# Reading a minibinder interface on a barstar domain protein

Target, a barstar (barnase inhibitor) domain-containing protein from Micrococcales: MTTFLGRHSEADDHIAQLRWLGHDVRVVSGGGDKAGVLEAFASGLDLPDWFGHNWDALLDALRDLDGARGVPIELVWDHAATLREQDRDAYDTVVEILEQVADERDDLHVTVVTR

Starting minibinder, 94 residues: SELERATRKFFRILGKLYETIEELARAAARPGVPVEELRRIAREAQSYANQANSEGHKYREELPFLVGLAREGYAIFSALERKMMKEYAELARQ

Here is the predicted structure of the unmutated complex.
């Protein structure tokens, strides 16, 4: 499932609180267009050099995120407002991908922070 | 109807969130409470906060007021957790 947060202080508290709970927190920040957000995910998730930098590759990479540590993965897409404002179609596509993966996996929760 | 069922489900989840917030507050008030007990209750509250937010977002077009209620519950939980994390850090220095 996916959580949507809008306020800056709310997001900072959320990340710190998830870490205090012992969750595996992965933060991806920003992106102002399709190329920028794909790079933000590649960098923030430490995806391999052969990552394709396209929507299908992002979906596959999120399906393959390693949950073998026995704790839930908390994926936070922070600073998502820039993409929403500058490239709404790309924003909607990222949200669809995130919601799809979060519904497919019981070990992955996603938070979108529109700041 | 679907919207009636969604509303009942949402308020059931929100009720569980507030019950768990109260449980967390009571546990945090006990001297010498184990940190892992606080974490366990807080994980449960986080789960209900997430469920309420997700349900409210799903029906945001038909029932927009649910989004606001879910965010309010989330903020109340977050404020309690922040207070606990500060107080625990001070106690751990003893």
């Amino acid at each position: 499932m996916t959580t949507f947060l809008g306020r800056h202080s709310e997001a900072d508290d959320h990340i710190a609180q998830l870490r205090w709970l012992g969750h595996d927190v992965r933060v991806v920040s920003g992106g102002g267009d399709k190329a920028g957000v794909l790079e933000a995910f590649a960098s923030g998730l430490d995806l391999p050099d052969w990552f394709g930098h396209n929507w299908d590759a992002l979906l596959d990479a999120l399906r393959d995120l390693d949950g073998a540590r026995g704790v839930p993965i908390e994926l936070v897409w922070d600073h998502a407002a820039t993409l929403r404002e500058q490239d709404r179609d790309a924003y909607d596509t990222v949200v669809e991908i995130l919601e799809q993966v979060a519904d497919e996996r019981d070990d992955l929760h996603v938070t979108v922070v529109t700041r | 109807s679907e919207l009636e069922r969604a509303t009942r489900k949402f308020f059931r989840i929100l009720g569980k969130l507030y019950e768990t917030i109260e449980e967390l507050a009571r546990a945090a008030a006990r001297p010498g409470v184990p940190v892992e007990e606080l974490r366990r209750i807080a994980r449960e509250a986080q789960s209900y906060a997430n469920q309420a937010n997700s349900e409210g977002h799903k029906y945001r077009e038909e029932l927009p007021f649910l989004v606001g209620l879910a965010r309010e519950g989330y903020a109340i939980f977050s404020a309690l957790e922040r207070k606990m994390m500060k107080e625990y850090a001070e106690l751990a220095r003893q």

The site joins the target's N-terminal segment, M1 to L5, to a helix that runs from polar D13, H14 and Q17 to hydrophobic L18, W20 and L21. The binder meets it with helices 2 and 3.

All structures and binding outcomes here are computed from modelled interfaces rather than measured. Each trial makes substitutions in the binder and is compared with the running best, initially the starting design.

## Trial 1: R43→Y/H57→M

Q: What does R43→Y/H57→M do to the starting design?

A: Predicted binding is greatly reduced. On helix 2, R43 lies against target L21 and hydrogen-bonds to its backbone, while H57 rests on target F4. The variant cannot be placed reliably, so neither substitution can be singled out. The starting design stays.

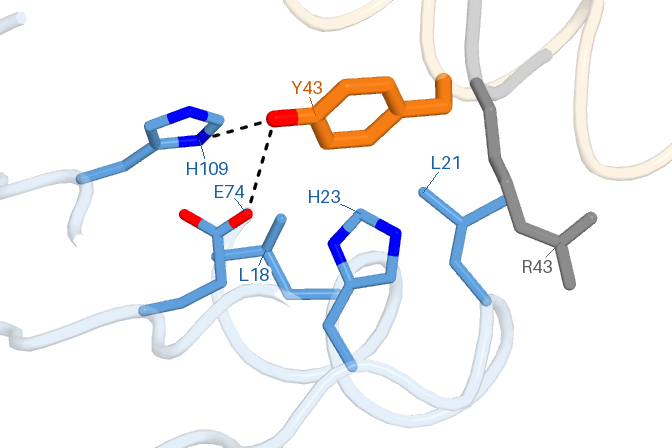
R43→Y near target L18, L21 and H23, with the old side chain gray, the new one orange and target residues blue. Throughout, dashed lines are the polar contacts of just the one model drawn; the text goes by what most predictions agree on, which may be fewer bonds.

## Trial 2: R39→S/R43→V

Q: How does R39→S/R43→V fare?

A: It underperforms badly in silico and is dropped. The arginines hydrogen-bond to the target backbone at W20 and L21. No dependable complex emerges with the shorter side chains, which may be unable to span that gap.

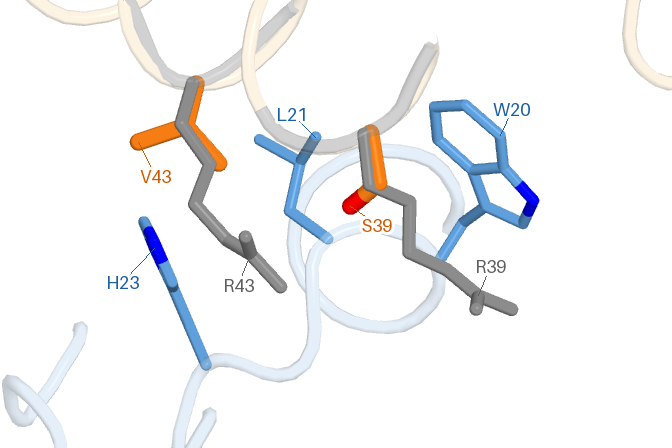
R39→S/R43→V overlaid on the earlier pose, beside target W20, L21 and H23.

## Trial 3: Y74→R

Q: What happens with Y74→R on helix 3?

A: The variant is expected to be a much stronger binder and becomes the running best. Tyrosine lies against target T3, L5 and H14; arginine keeps the L5 contact and, like tyrosine, hydrogen-bonds to H14. Elsewhere, contacts shift both ways: binder R39 reaches target L21, for example, while binder M84 leaves target W20. A flexible hydrogen-bond donor may let the helices settle better than a rigid ring does.

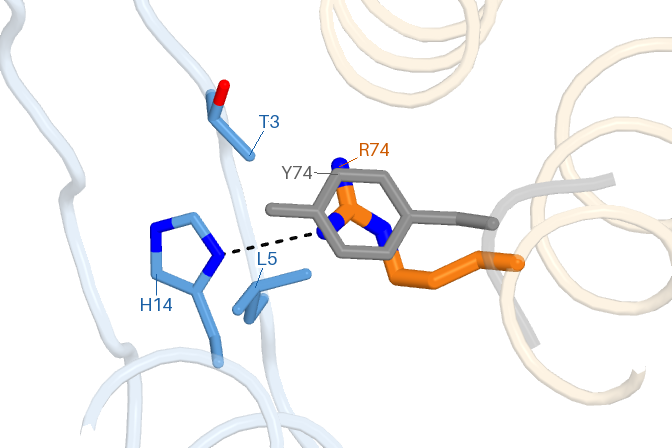
Y74→R with target T3, L5 and H14.

## Trial 4: A42→Q/R74→I

Q: What follows from A42→Q/R74→I?

A: The predicted effect is strongly negative, and the pair is discarded. Binder A42 only grazes target Q17, W20 and L21, so glutamine might crowd them. Isoleucine cannot supply R74's hydrogen bond to target H14. Without a trustworthy pose, either explanation remains possible.

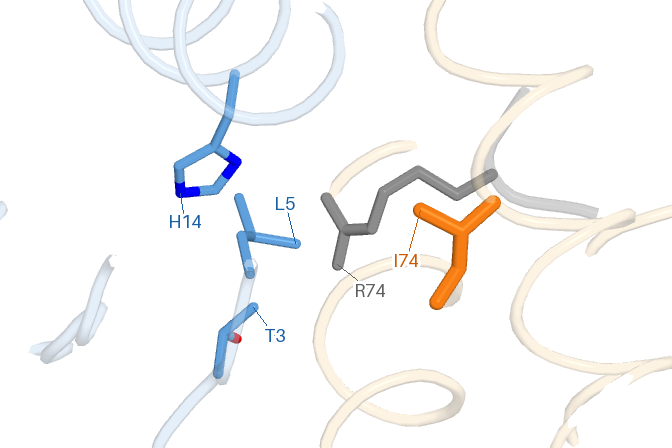
R74→I overlaid on the earlier pose, with target T3, L5 and H14.

## Trial 5: N53→H/F77→W

Q: How do the larger side chains of N53→H/F77→W perform?

A: They are predicted to impair binding severely and are not kept. Binder N53 touches target T3 and F4 and hydrogen-bonds to the F4 backbone, while binder F77 meets target Q17. Extra bulk may spoil these fits, though the variant's placement is uncertain.

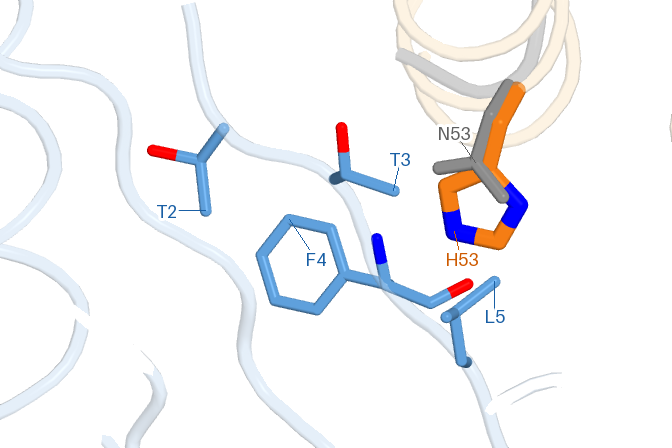
N53→H overlaid on the earlier pose, along target T2 to L5.

## Trial 6: Q51→A

Q: What does trimming a side chain with Q51→A do?

A: Predicted binding is essentially unchanged, and Q51 stays. Alanine touches target M1 just as glutamine does, suggesting that the amide adds little here.

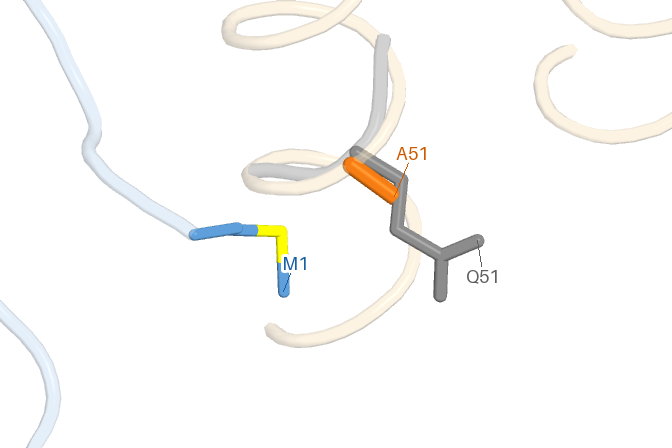
Q51→A beside target M1.

## Trial 7: R43→A/E55→I

Q: Where does R43→A/E55→I rank?

A: It outperforms the running best in silico, and both substitutions carry forward. Alanine gives up the backbone hydrogen bond but still touches target L21, while binder Q46 and M84 regain contact with target L18 and W20, respectively. A small residue may allow closer seating. Position 55 has no lasting target contact in either form, but its contribution cannot be excluded.

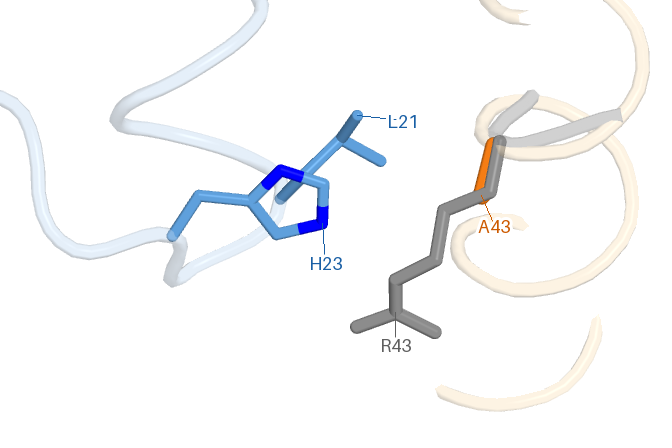
R43→A beside target L21 and H23.

## Trial 8: R39→E/N53→F

Q: What is the effect of R39→E/N53→F?

A: A much weaker binder is expected, so the running best stands. Glutamate cannot donate R39's hydrogen bond to the target W20 backbone, nor can phenylalanine reproduce N53's bond to the target F4 backbone. Either loss could explain why no convincing complex forms.

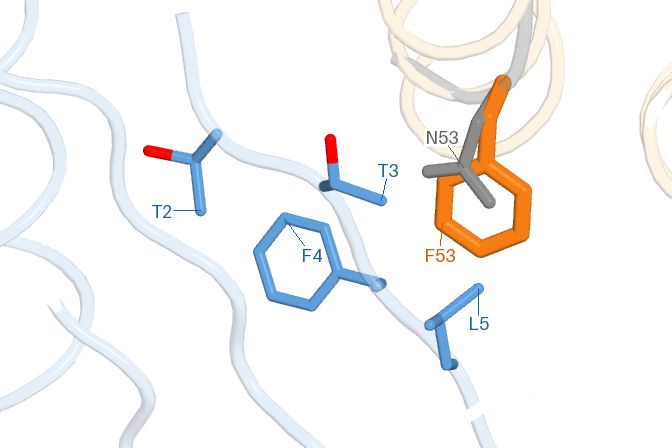
N53→F overlaid on the earlier pose, along target T2 to L5.

## Trial 9: R82→P/M84→L

Q: How does the design respond to R82→P/M84→L?

A: Predicted binding falls sharply, and neither substitution is kept. Binder R82 forms a salt bridge with target D13, and binder M84 leans on target W20. Proline removes the charge and may distort helix 3, but the new geometry is unresolved and leucine's share is unknown.

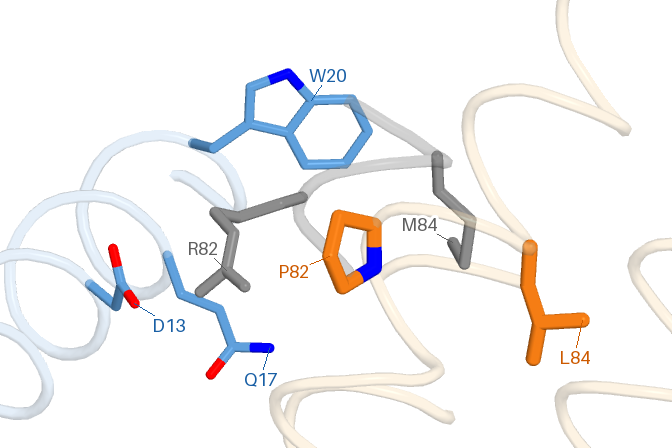
R82→P/M84→L with target D13, Q17 and W20.

## Trial 10: N50→D/N53→S

Q: What comes of N50→D/N53→S?

A: The pair heavily underperforms in silico and is set aside. Binder N50 hydrogen-bonds to target T3 and H109, and binder N53 to the target F4 backbone. The variant has no reliable pose. Polarity alone seems insufficient: aspartate lacks the amide's donor, and serine lacks its reach.

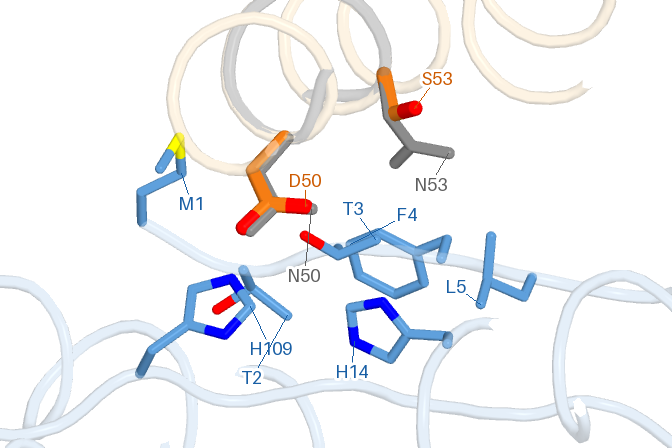
N50→D/N53→S overlaid on the earlier pose, near target M1, T3, F4 and H109.

## Trial 11: S78→R

Q: What does S78→R do on its own?

A: It is predicted to impair binding greatly, so serine stays. S78 touches target D13 and hydrogen-bonds to target Q17; arginine touches both but loses that bond. A close approach of like charges, binder R60 and target R88, also disappears, apparently without compensating. The spot seems suited to a small polar group.

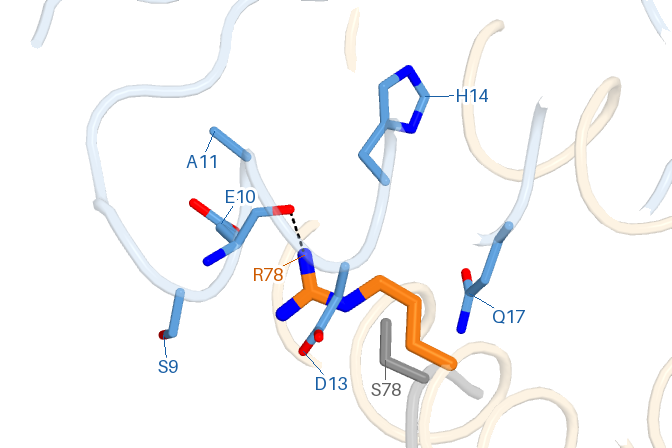
S78→R among target E10, D13, H14 and Q17.

## Trial 12: S54→T/R74→N

Q: How does S54→T/R74→N compare?

A: Its predicted effect is large and negative, leaving the running best in place. Asparagine may be too short to replace R74 against target L5 and H14, or threonine's extra methyl may crowd target M1, where binder S54 sits. The modelled complex is too uncertain to decide.

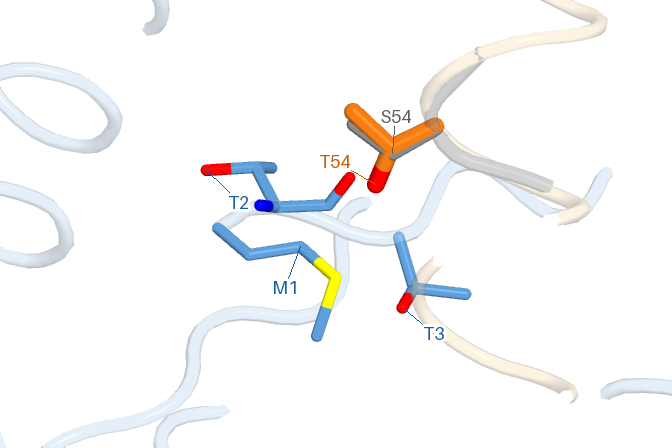
S54→T overlaid on the earlier pose, near target M1, T2 and T3.

## Trial 13: R39→Y

Q: What happens when R39→Y introduces an aromatic ring?

A: Predicted binding is much reduced, and R39 is retained. Arginine lies across target W20 and L21 and hydrogen-bonds to the W20 backbone; tyrosine yields no credible arrangement. This substitution isolates position 39, and suggests that a ring cannot replace a flexible stem with a charged tip.

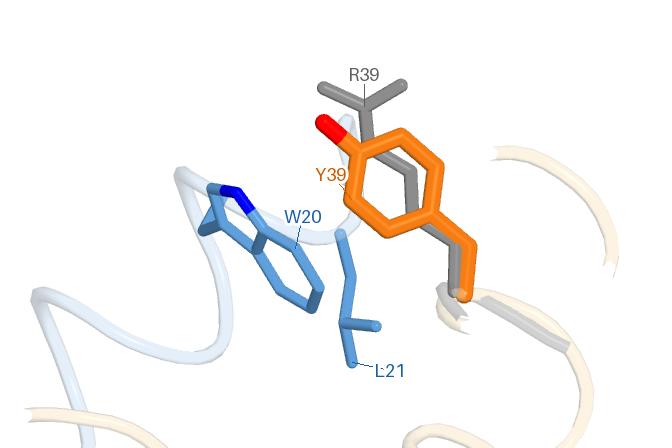
R39→Y overlaid on the earlier pose, with target W20 and L21.

## Trial 14: A43→M/Q51→S

Q: What should we expect of A43→M/Q51→S?

A: It is expected to be a far weaker binder and is dropped. Binder A43 and Q51 touch target L21 and M1, respectively; the new contacts cannot be established. Since position 51 tolerates alanine, methionine's bulk at 43 is the likelier cause, though it is not tested alone.

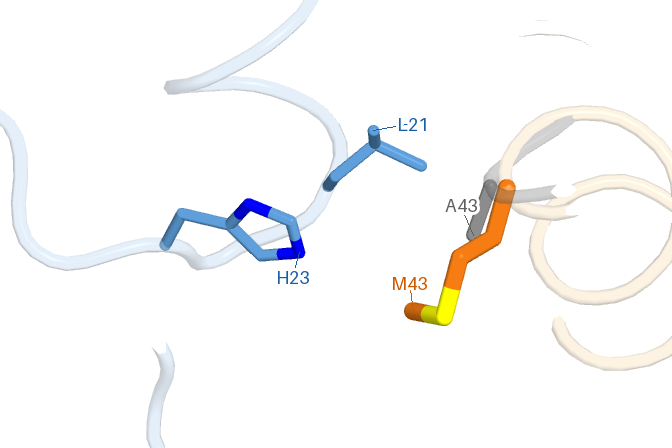
A43→M beside target L21 and H23.

## Trial 15: A42→I/R82→Y

Q: How does A42→I/R82→Y turn out?

A: It underperforms by a wide margin in silico and is not adopted. Tyrosine cannot maintain R82's salt bridge to target D13, and isoleucine may not fit where alanine skims target W20 and L21. With no settled pose, both remain inferences.

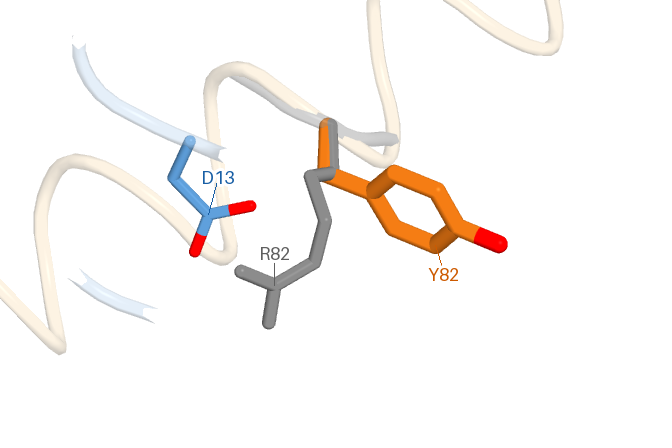
R82→Y overlaid on the earlier pose, beside target D13.

## Trial 16: Q46→L/E81→M

Q: What results from the two nonpolar replacements in Q46→L/E81→M?

A: Predicted binding is improved, making this the running best. Leucine gives up Q46's hydrogen bond to target H14 and only brushes target H14, Q17, L18 and L21. Methionine keeps E81's contacts with target Q17 and W20. Binder V35, F77 and M85 gain contacts with target W20, Q17 and A16, respectively, although binder N50 loses its bond to target H109. Nonpolar residues plausibly suit this hydrophobic end of the helix, but the credit belongs to the pair.

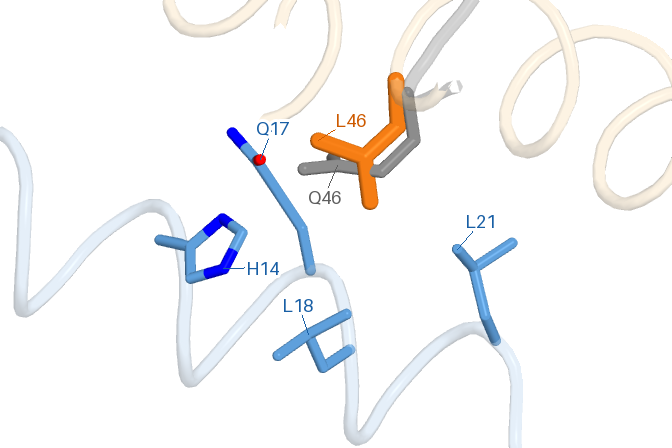
Q46→L among target H14, Q17, L18 and L21.

## Trial 17: L46→V/Q51→M

Q: What does L46→V/Q51→M do?

A: The predicted effect is about neutral, so the running best holds. Valine still lightly touches target Q17, L18 and L21, and methionine takes over glutamine's contact with target M1. Both positions appear to allow some variety.

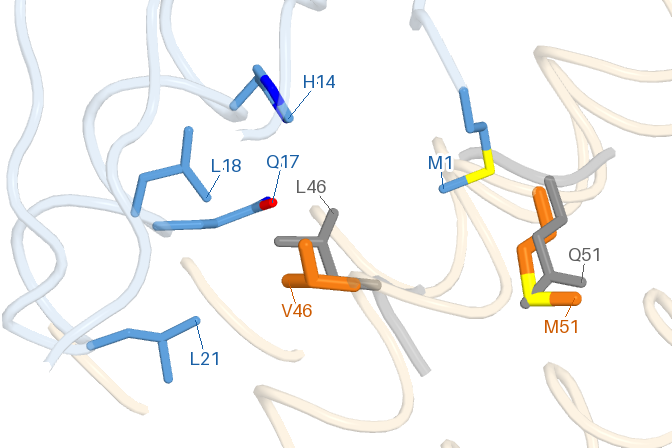
L46→V/Q51→M with target M1, H14, Q17, L18 and L21.

## Trial 18: Q51→N/S78→K

Q: How does Q51→N/S78→K fare?

A: The pair is predicted to impair binding severely and is not kept. Asparagine still touches target M1. Lysine loses serine's contact with target D13, lying against target Q17 with a backbone hydrogen bond, and binder F77 parts from Q17. Given the result with arginine, a long positive side chain at 78 is the likelier problem.

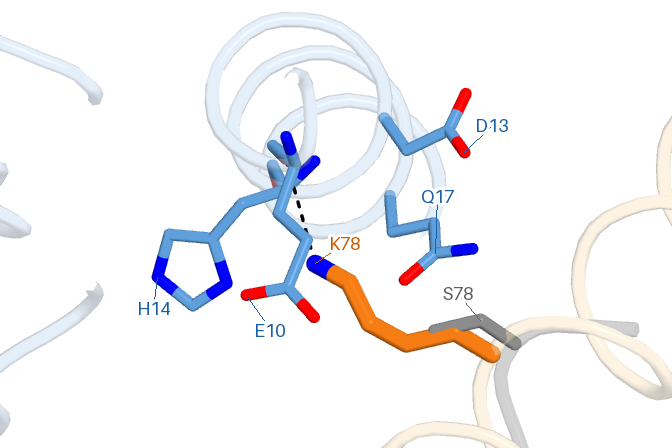
S78→K among target E10, D13, H14 and Q17.

## The resulting design

The overall best: SELERATRKFFRILGKLYETIEELARAAARPGVPVEELRRIAAEALSYANQANSIGHKYREELPFLVGLAREGRAIFSALMRKMMKEYAELARQ

It carries R43→A/Q46→L/E55→I/Y74→R/E81→M, has a confidently modelled interface, and is expected to be a much stronger binder than the start.

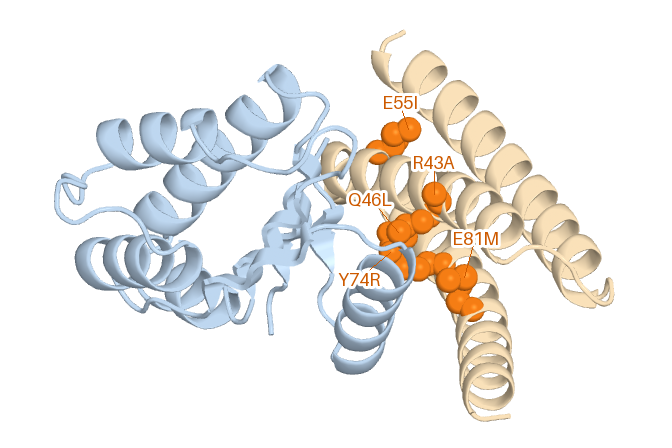
The whole complex, with the target pale blue, the binder pale orange and side chains that differ from the start as orange spheres.

## What this target wants from a binder

The predictions favor well-placed polar anchors. On helix 2, these are R39 at the target W20 backbone, and the amides of N50 and N53 along target T3 and F4. On helix 3, they are R74 at target H14, a small polar S78 at target Q17, and positive R82 opposite target D13. Single substitutions support positions 39, 74 and 78; evidence for the others comes only from pairs. Binder R71 also forms a salt bridge with target E10, though it is never varied.

Around target L18, W20 and L21, the predictions favor a nonpolar surface: alanine at binder position 43, leucine or valine at 46, and methionine at 81, alongside V35, M84 and M85. Binder position 51 accepts glutamine, alanine and, in a pair, methionine.

They disfavor tyrosine at 39 or 74 and long positive side chains at 78. With less certainty, since the substitutions come in pairs, they also argue against adding bulk to the alanines at 42 and 43, replacing the asparagines at 50 and 53, or removing the positive charge at 82.